Side-chain changes in a minibinder against a bacterial aldehyde-activating protein

Target, a bacterial aldehyde-activating protein: MATSQCSCGKLKLTLPADPEMVVVCHCIACQRRTGSAFGVGAFYRRDAVTVLGSAKEFSRLADSGGVVRSYFCTECGSTVYWLAERLPSMIAIAAGTILGYPKSRIADKSVFECTSWDWIEVDARERFSEGAVR

Starting binder, 66 residues: QNSAFEDILFEAAEDLIAEDARRSPDGSPSRARRRFRRRIERLRRRYGGNMSLRNAIFLILLPDLF

Structure prediction before any mutation:
């Protein structure tokens, strides 16, 4: 078992040692959400993850019409996990919040590389210029 | 190798097809499934035809992952 936490440690998750999928996303929305060049999601079965402590929800409407709910710590502002209405059996963890993330575990996918920054190169098993088809 | 994540993706794809059918004037599940299949084929052609079905479905659902 592994642990994820916000910057201050008041929001904590327990989760399996190995994620089902790791995705790097270079889209503009992920850049805004993280304040960084890209976002990294580690994806798990929802029933394999336990949330401890309090979080506040921020929700948005995805292009599919489904709602995505992000959860952040009100003390330090860290977004730690999110849940997609369209994928109710899944939970996504901000990979950088995972304590002891296995350093040799490369991303399974790198997506929206069409908006990646020129100086960013990510090692990933599969690469995609665009995300979903229109 | 099948994972729980792949099962979640396939289930979500079926939900998308059902929703498309409900929004269509004719309400046809078979027409909605054909539209979804055409989305898959267009995506696979864009990536050289070697893309697996699971990757195509992943990309279709990607907006909901982040």
């Amino acid at each position: 078992m592994a642990t994820s936490q916000c910057s201050c440690g008041k929001l904590k998750l327990t989760l399996p040692a190995d994620p089902e999928m790791v995705v790097v996303c270079h889209c503009i929305a992920c850049q805004r959400r993280t304040g960084s060049a890209f976002g990294v999601g580690a994806f798990y079965r929802r029933d394999a993850v336990t949330v401890l402590g309090s979080a506040k929800e921020f929700s948005r409407l995805a292009d599919s019409g489904g709602v995505v709910r992000s959860y952040f710590c009100t003390e330090c502002g860290s977004t730690v996990y999110w849940l997609a209405e369209r994928l109710p059996s899944m939970i996504a963890i901000a990979a950088g919040t995972i304590l002891g993330y296995p350093k040799s575990r490369i991303a399974d996918k790198s997506v929206f590389e069409c908006t990646s920054w020129d100086w960013i190169e990510v090692d990933a098993r599969e690469r995609f210029s665009e995300g979903a088809v229109r | 190798q099948n994972s729980a994540f792949e099962d979640i993706l396939f289930e979500a794809a079926e939900d998308l097809i059902a929703e498309d059918a409900r929004r269509s004037p004719d309400g046809s599940p078979s027409r909605a499934r054909r539209r979804f299949r055409r989305r898959i084929e267009r995506l696979r052609r864009r990536y050289g035809g070697n893309m697996s079905l699971r990757n195509a479905i992943f990309l279709i659902l990607l907006p909901d992952l982040f």

In the starting model, binder helix 1 lies against the target's Met21, Phe43, Arg86, Leu87 and Met90, and helix 2 meets the target's C-terminal stretch. Helix 3 crosses strands bearing target Val23, Lys109, Val111 and Phe128, bringing the binder's last residues beside target Trp82. All structures here are computed, and every effect on binding is a prediction drawn from a model's assessment of the interface, with nothing measured. Each trial alters the working design, meaning the best one so far.

Q: Trial 1 makes L16D in helix 1 and L62F in helix 3. How does the variant compare with the start?

A: It underperforms badly in silico and is set aside. Binder Leu16 originally rests against target Arg86, and binder Leu62 against target Val111 and Phe112. The variant cannot be placed reliably, so no new contacts show whether the added charge or the larger ring is responsible.

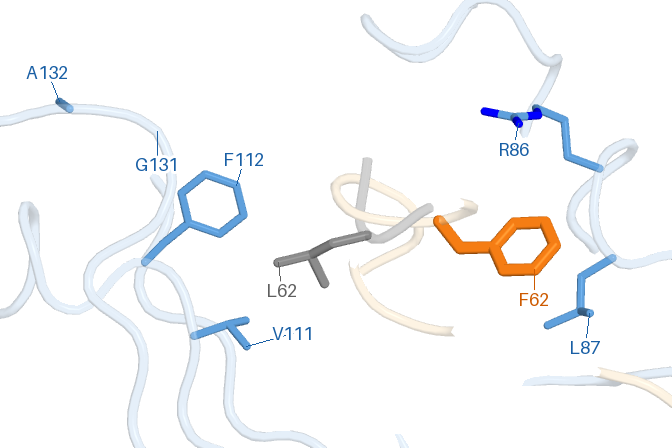
L62F near target Val111 and Phe112, with the old side chain gray, the new one orange and target residues blue. Throughout, dashed lines are the polar contacts of just the one model drawn; the text follows the consensus of the predictions, so the two can differ.

Q: What happens with L61F and L62I, neighbors in helix 3?

A: The modelled interface improves, and both changes enter the working design. Binder Leu61 only grazes target Arg86, whereas Phe61 lies against both Arg86 and Leu87. Binder Ile62 keeps leucine's contacts with target Val111 and Phe112. The ring's broader surface is a plausible source of the gain, but the trial does not separate the two changes.

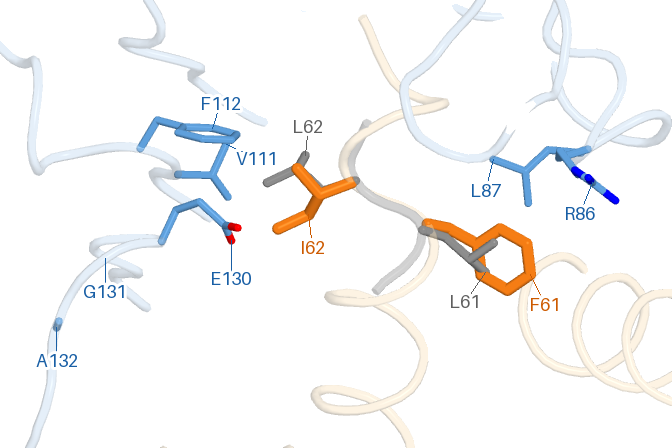
L61F and L62I beside target Arg86, Leu87, Val111 and Phe112.

Q: How does F61E fare?

A: It underperforms by a wide margin in silico, so Phe61 stays. Glutamate could in principle pair with target Arg86, yet no dependable binding arrangement emerges. The ring's packing on target Arg86 and Leu87 suggests that nonpolar surface matters more here than a complementary charge.

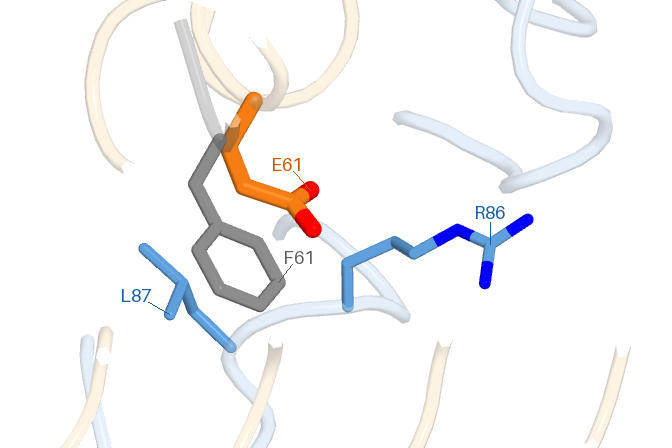
F61E with target Arg86 and Leu87.

Q: Trial 4 combines G48Y in a loop with L65F in helix 3. What follows?

A: The modelled interface deteriorates sharply, and neither change is kept. Binder position 48 has no lasting target contact either way. Like leucine, Phe65 touches target Phe43 and hydrogen bonds through its backbone to Trp82, but it also packs against Trp82, Ala84, Leu87, Met90 and Ala92. Crowding there, or the loss of a flexible loop glycine, may outweigh the extra contact.

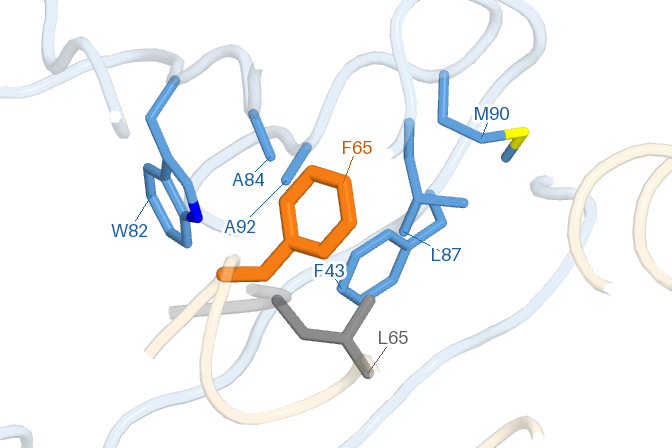
L65F among target Phe43, Trp82, Ala84, Leu87, Met90 and Ala92.

Q: What is the effect of I8A in helix 1?

A: This variant outperforms the working design in silico and replaces it. Binder Ile8 touches target Arg45, Ser89 and Met90, while Ala8 sits against Leu87 and Met90. Binder Phe5 also gains target Met90, although a few contacts elsewhere disappear. A smaller side chain may let the helix settle better on this nonpolar patch.

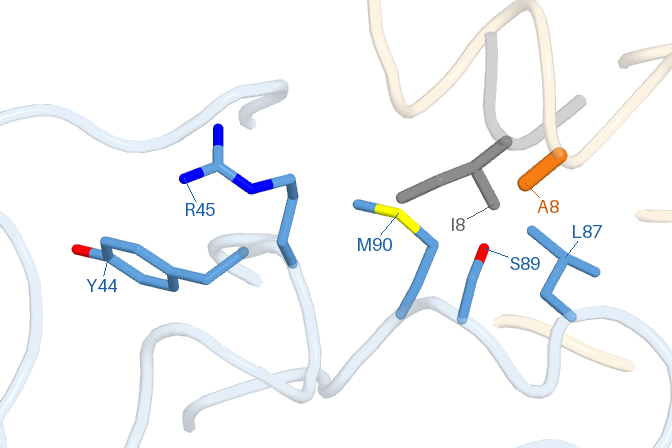
I8A near target Arg45, Leu87, Ser89 and Met90.

Q: Where do F61Y and L65K, both in helix 3, leave the design?

A: Far behind in silico, so both are dropped. Binder Phe61 ordinarily meets target Arg86, and binder Leu65 meets target Phe43 and Leu87, but the variant has no trustworthy placement. Burying a lysine among nonpolar groups is probably costly, though the new tyrosine hydroxyl could contribute.

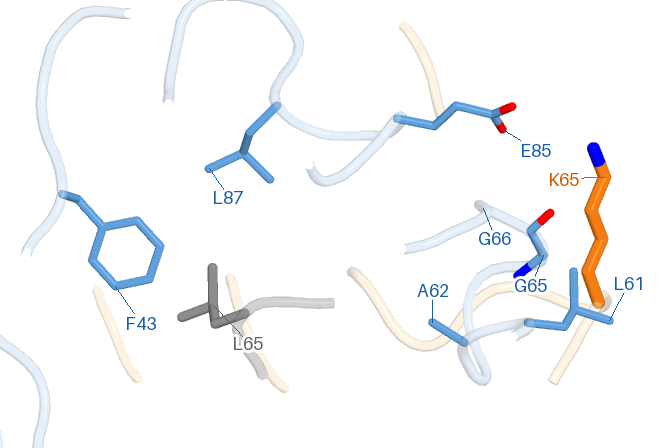
L65K laid onto the earlier design's pose, near target Phe43 and Leu87.

Q: Trial 7 pairs A12D in helix 1 with L65V. What is the result?

A: The pair underperforms severely in silico and is discarded. With no reliable complex to inspect, only the old contacts offer clues. Binder Ala12 lightly brushes target Arg86 and Leu87, where aspartate may fit poorly. Valine, shorter than Leu65 and less suited to a helix, may fail to reach target Phe43 and Leu87.

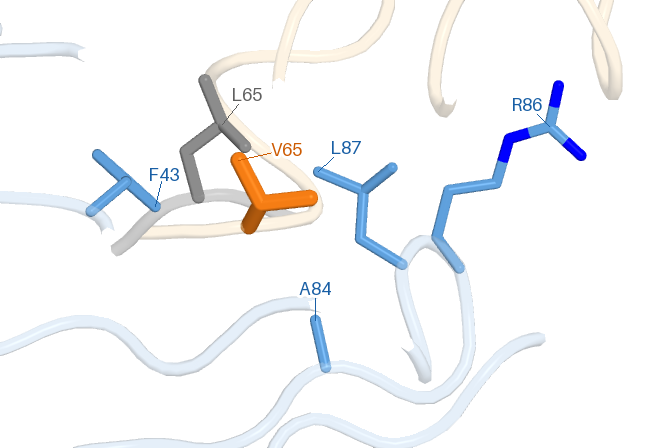
L65V with target Phe43, Ala84, Arg86 and Leu87.

Q: What does F58V do in helix 3?

A: The modelled interface deteriorates, and Phe58 is retained. Its ring spans target Val23, Lys109, Val111 and Phe128, whereas valine reaches only Lys109. Being hydrophobic is apparently not enough, since bridging these strand residues also takes size.

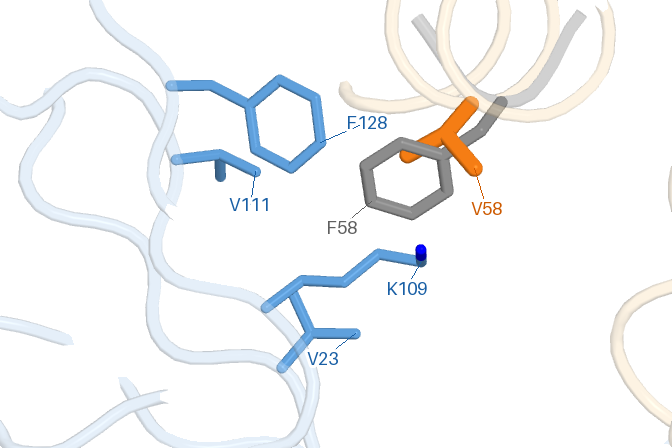
F58V facing target Val23, Lys109, Val111 and Phe128.

Q: How does the design respond to L65Y alone?

A: It underperforms heavily in silico, so leucine remains. Binder Tyr65 keeps target Phe43 and Leu87, adds Ala84 and Ala92, and hydrogen bonds to the Leu87 backbone. However, the backbone bond to target Trp82 is gone, and binder Ile62 loses target Val111 and Phe112. Accommodating the ring seems to displace the end of helix 3.

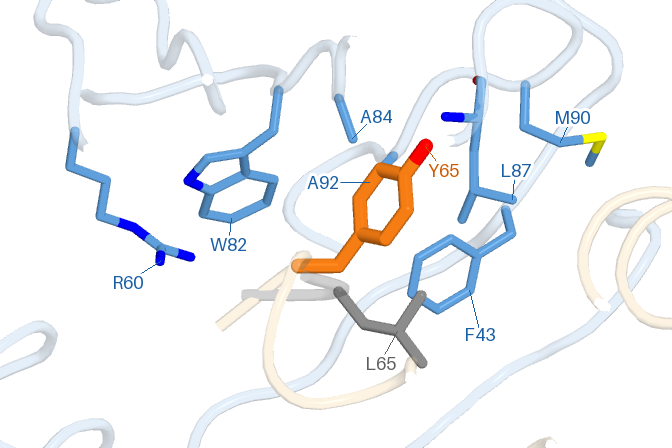
L65Y among target Phe43, Trp82, Ala84, Leu87 and Ala92.

Q: Trial 10 brings L16M in helix 1 and Y47N in helix 2. How does it compare?

A: The modelled interface holds about level, and the working design stands. Binder Met16 only skims target Ser64 and Arg86, where leucine packs against Arg86. Binder Asn47 gives up tyrosine's contact with target Ala132. Both original contacts therefore look peripheral.

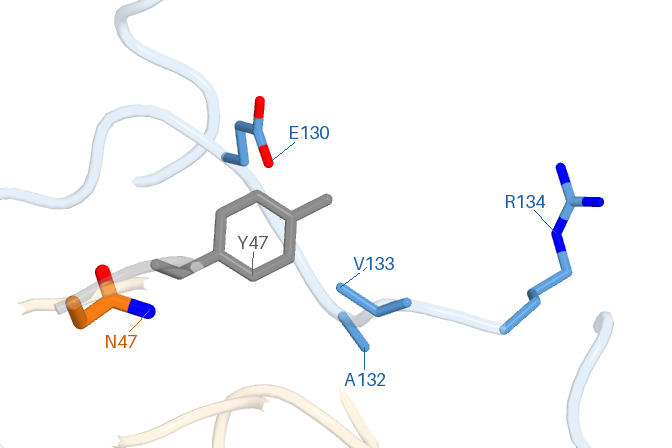
Y47N near target Glu130, Ala132, Val133 and Arg134.

Q: What comes of A8D together with L65M?

A: The result is roughly a tie in silico, and neither is adopted. Binder Asp8 keeps target Leu87, trades Met90 for Pro88 and Ser89, and hydrogen bonds to the serine's side chain and backbone. Binder Met65 preserves leucine's contacts with target Phe43, Leu87 and Trp82. Flexible methionine plausibly fits the same space, while hydrogen bonds may offset the cost of aspartate's charge.

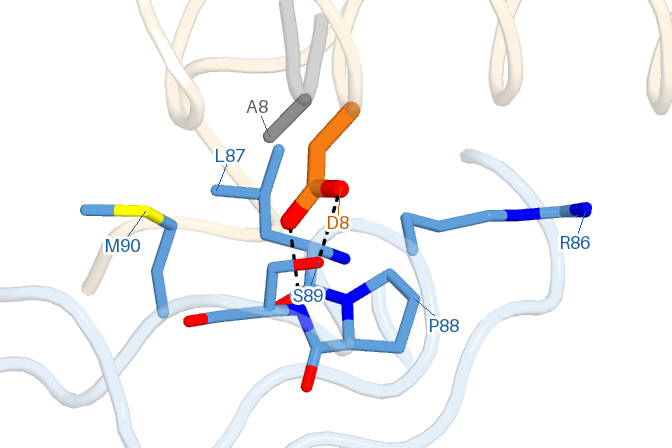
A8D beside target Leu87, Pro88, Ser89 and Met90.

Q: How do N55K and D64Y, both in helix 3, affect the design?

A: The modelled interface deteriorates greatly, and the pair is rejected. Binder Asn55 hydrogen bonds to target Lys109 and Glu126; lysine makes a salt bridge with Glu126 but loses Lys109. Binder Tyr64 stays against target Ser64 and Arg86, without aspartate's hydrogen bond to the serine or its contact with target Ala62. The backbone bond from binder Pro63 to target Arg60 also goes. These lost hydrogen bonds may explain the decline, but neither change can be singled out.

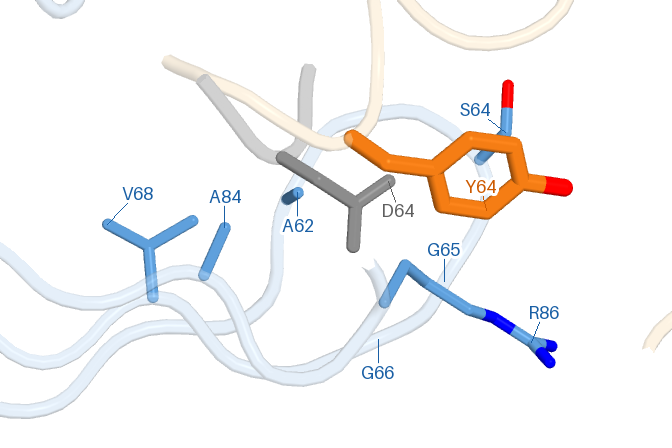
D64Y with target Ala62, Ser64 and Arg86.

Q: Trial 13 places tyrosines at opposite ends of the binder, A4Y and F66Y. What happens?

A: The variant underperforms in silico and is not carried forward. Binder Tyr4 adds target Ser89 and Met90 to alanine's contacts with Glu20 and Arg45. Binder Phe66 occupies a pocket lined by target Val23, Cys25, Cys30, Arg33, Val40, Gly41 and Trp82, but Tyr66 lies against Cys27, Ala29, Cys30 and Arg60. The largely nonpolar pocket may exclude the hydroxyl, although A4Y could share the blame.

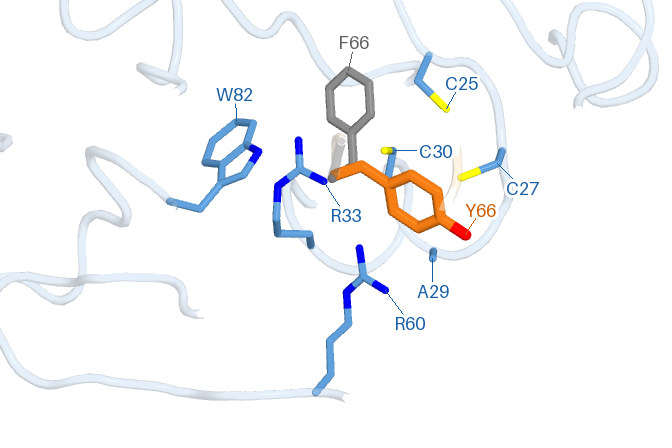
F66Y near target Cys25, Cys27, Cys30, Arg60 and Trp82.

Q: What does R46K in helix 2 produce?

A: Little difference in silico, so Arg46 stays. The arginine sits near the similarly charged target Arg134, while lysine forms a salt bridge with target Glu130. That looks more favorable, so the contacts do not explain the tie, though salt bridges exposed to water often contribute little.

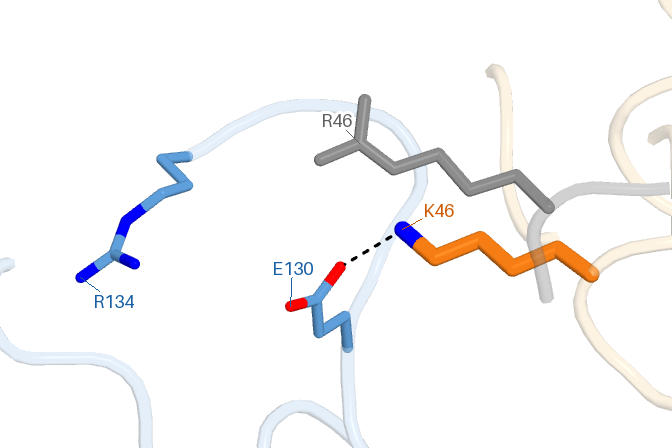
R46K with target Glu130 and Arg134.

Q: How do L59K and P63N in helix 3 perform?

A: They about match the working design in silico and are left out. Binder Leu59 lies on target Phe128 and Gly131, whereas lysine just brushes Glu130. Binder Asn63 retains proline's contacts with target Arg60 and Asp63, adds a hydrogen bond to each, and touches target Ala62. A loss and a gain may cancel, or both may be small.

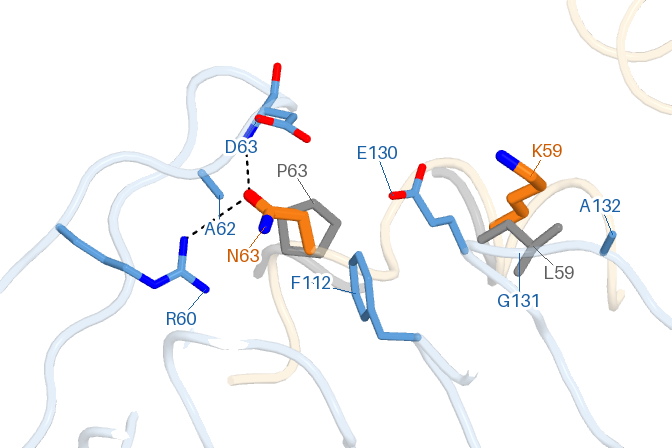
L59K and P63N near target Arg60, Ala62, Asp63, Glu130 and Gly131.

Q: Trial 16 makes F5L in helix 1. What is the outcome?

A: The modelled interface is about as good as before, and Phe5 is kept. Leucine still reaches target Met21, Phe43 and Met90, losing only Leu87 among the ring's partners. This patch appears to accept an aliphatic side chain as readily as an aromatic one.

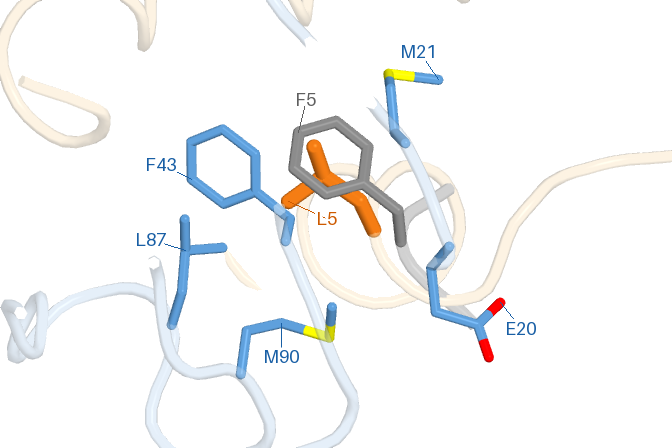
F5L facing target Met21, Phe43, Leu87 and Met90.

Q: What happens when L65F is made on its own?

A: The modelled interface deteriorates steeply, so Leu65 stays. Both residues contact target Phe43 and Leu87 and make the backbone bond to Trp82, and the only loss is between binder Phe66 and target Val40. The contacts hardly account for so large a drop. Together with trials 4 and 9, however, it suggests that a rigid ring fits this space poorly.

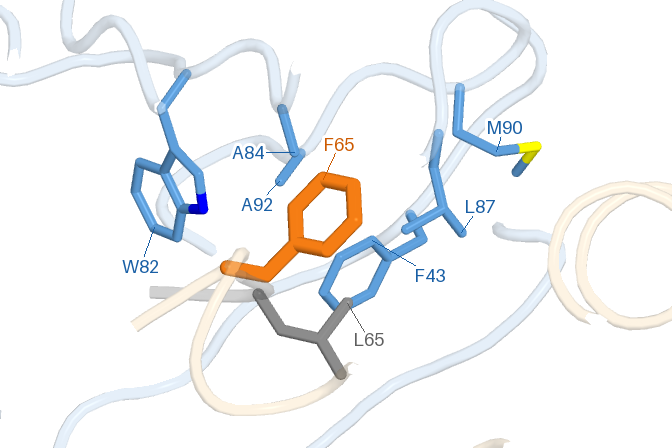
L65F with target Phe43, Trp82, Leu87 and Met90.

Q: How does the design fare with M51T in a loop and F61K in helix 3?

A: It underperforms drastically in silico, and both changes are dropped. The variant finds no convincing position on the target. Binder Met51 has no consistent contact to lose, while Phe61 leans on target Arg86, which would tend to repel lysine. F61K is thus the likelier cause, though an effect of threonine on the loop is not excluded.

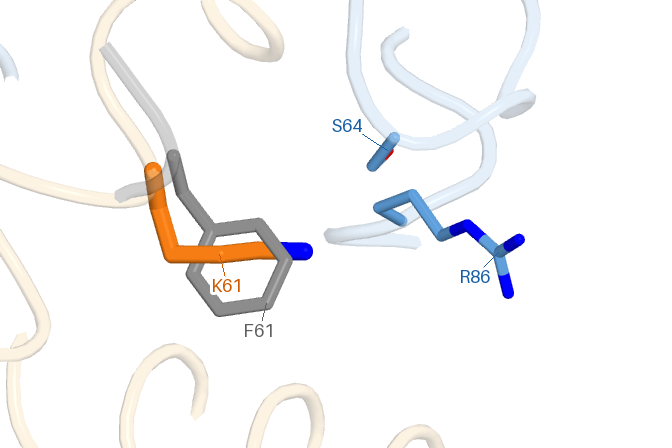
F61K beside target Ser64 and Arg86.

The best design overall comes from trial 5 and carries I8A, L61F and L62I. It far outperforms the start in silico, and its interface is predicted with confidence.

Final sequence: QNSAFEDALFEAAEDLIAEDARRSPDGSPSRARRRFRRRIERLRRRYGGNMSLRNAIFLIFIPDLF

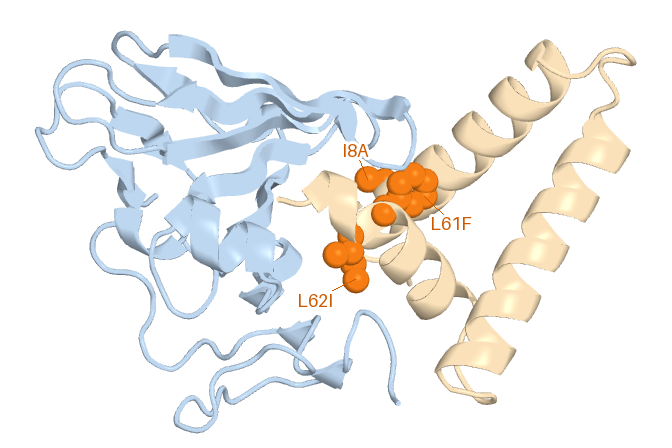
The whole final complex, with the target pale blue, the binder pale orange and the side chains from I8A, L61F and L62I as orange spheres.

The predictions favor a binder anchored by helix 3 and the residue just beyond it. Binder position 58 wants a large hydrophobic group across target Val23, Lys109, Val111 and Phe128. Phenylalanine at 61, against target Arg86, is favored jointly with isoleucine at 62, against target Val111 and Phe112. Position 65 wants leucine, or perhaps methionine, beside target Phe43 and Leu87. On the evidence of paired changes, binder Phe66 is best left in its pocket by target Trp82, and binder Asn55 and Asp64 left to make their hydrogen bonds.

In helix 1, the predictions prefer alanine to isoleucine at 8 and accept phenylalanine or leucine at 5, while helix 2 positions 46 and 47 seem tolerant. They argue against aromatic rings at 65, a small side chain at 58 and glutamate at 61. Lysine at 61 or 65 and valine at 65 are also best avoided, though each is seen only alongside another change.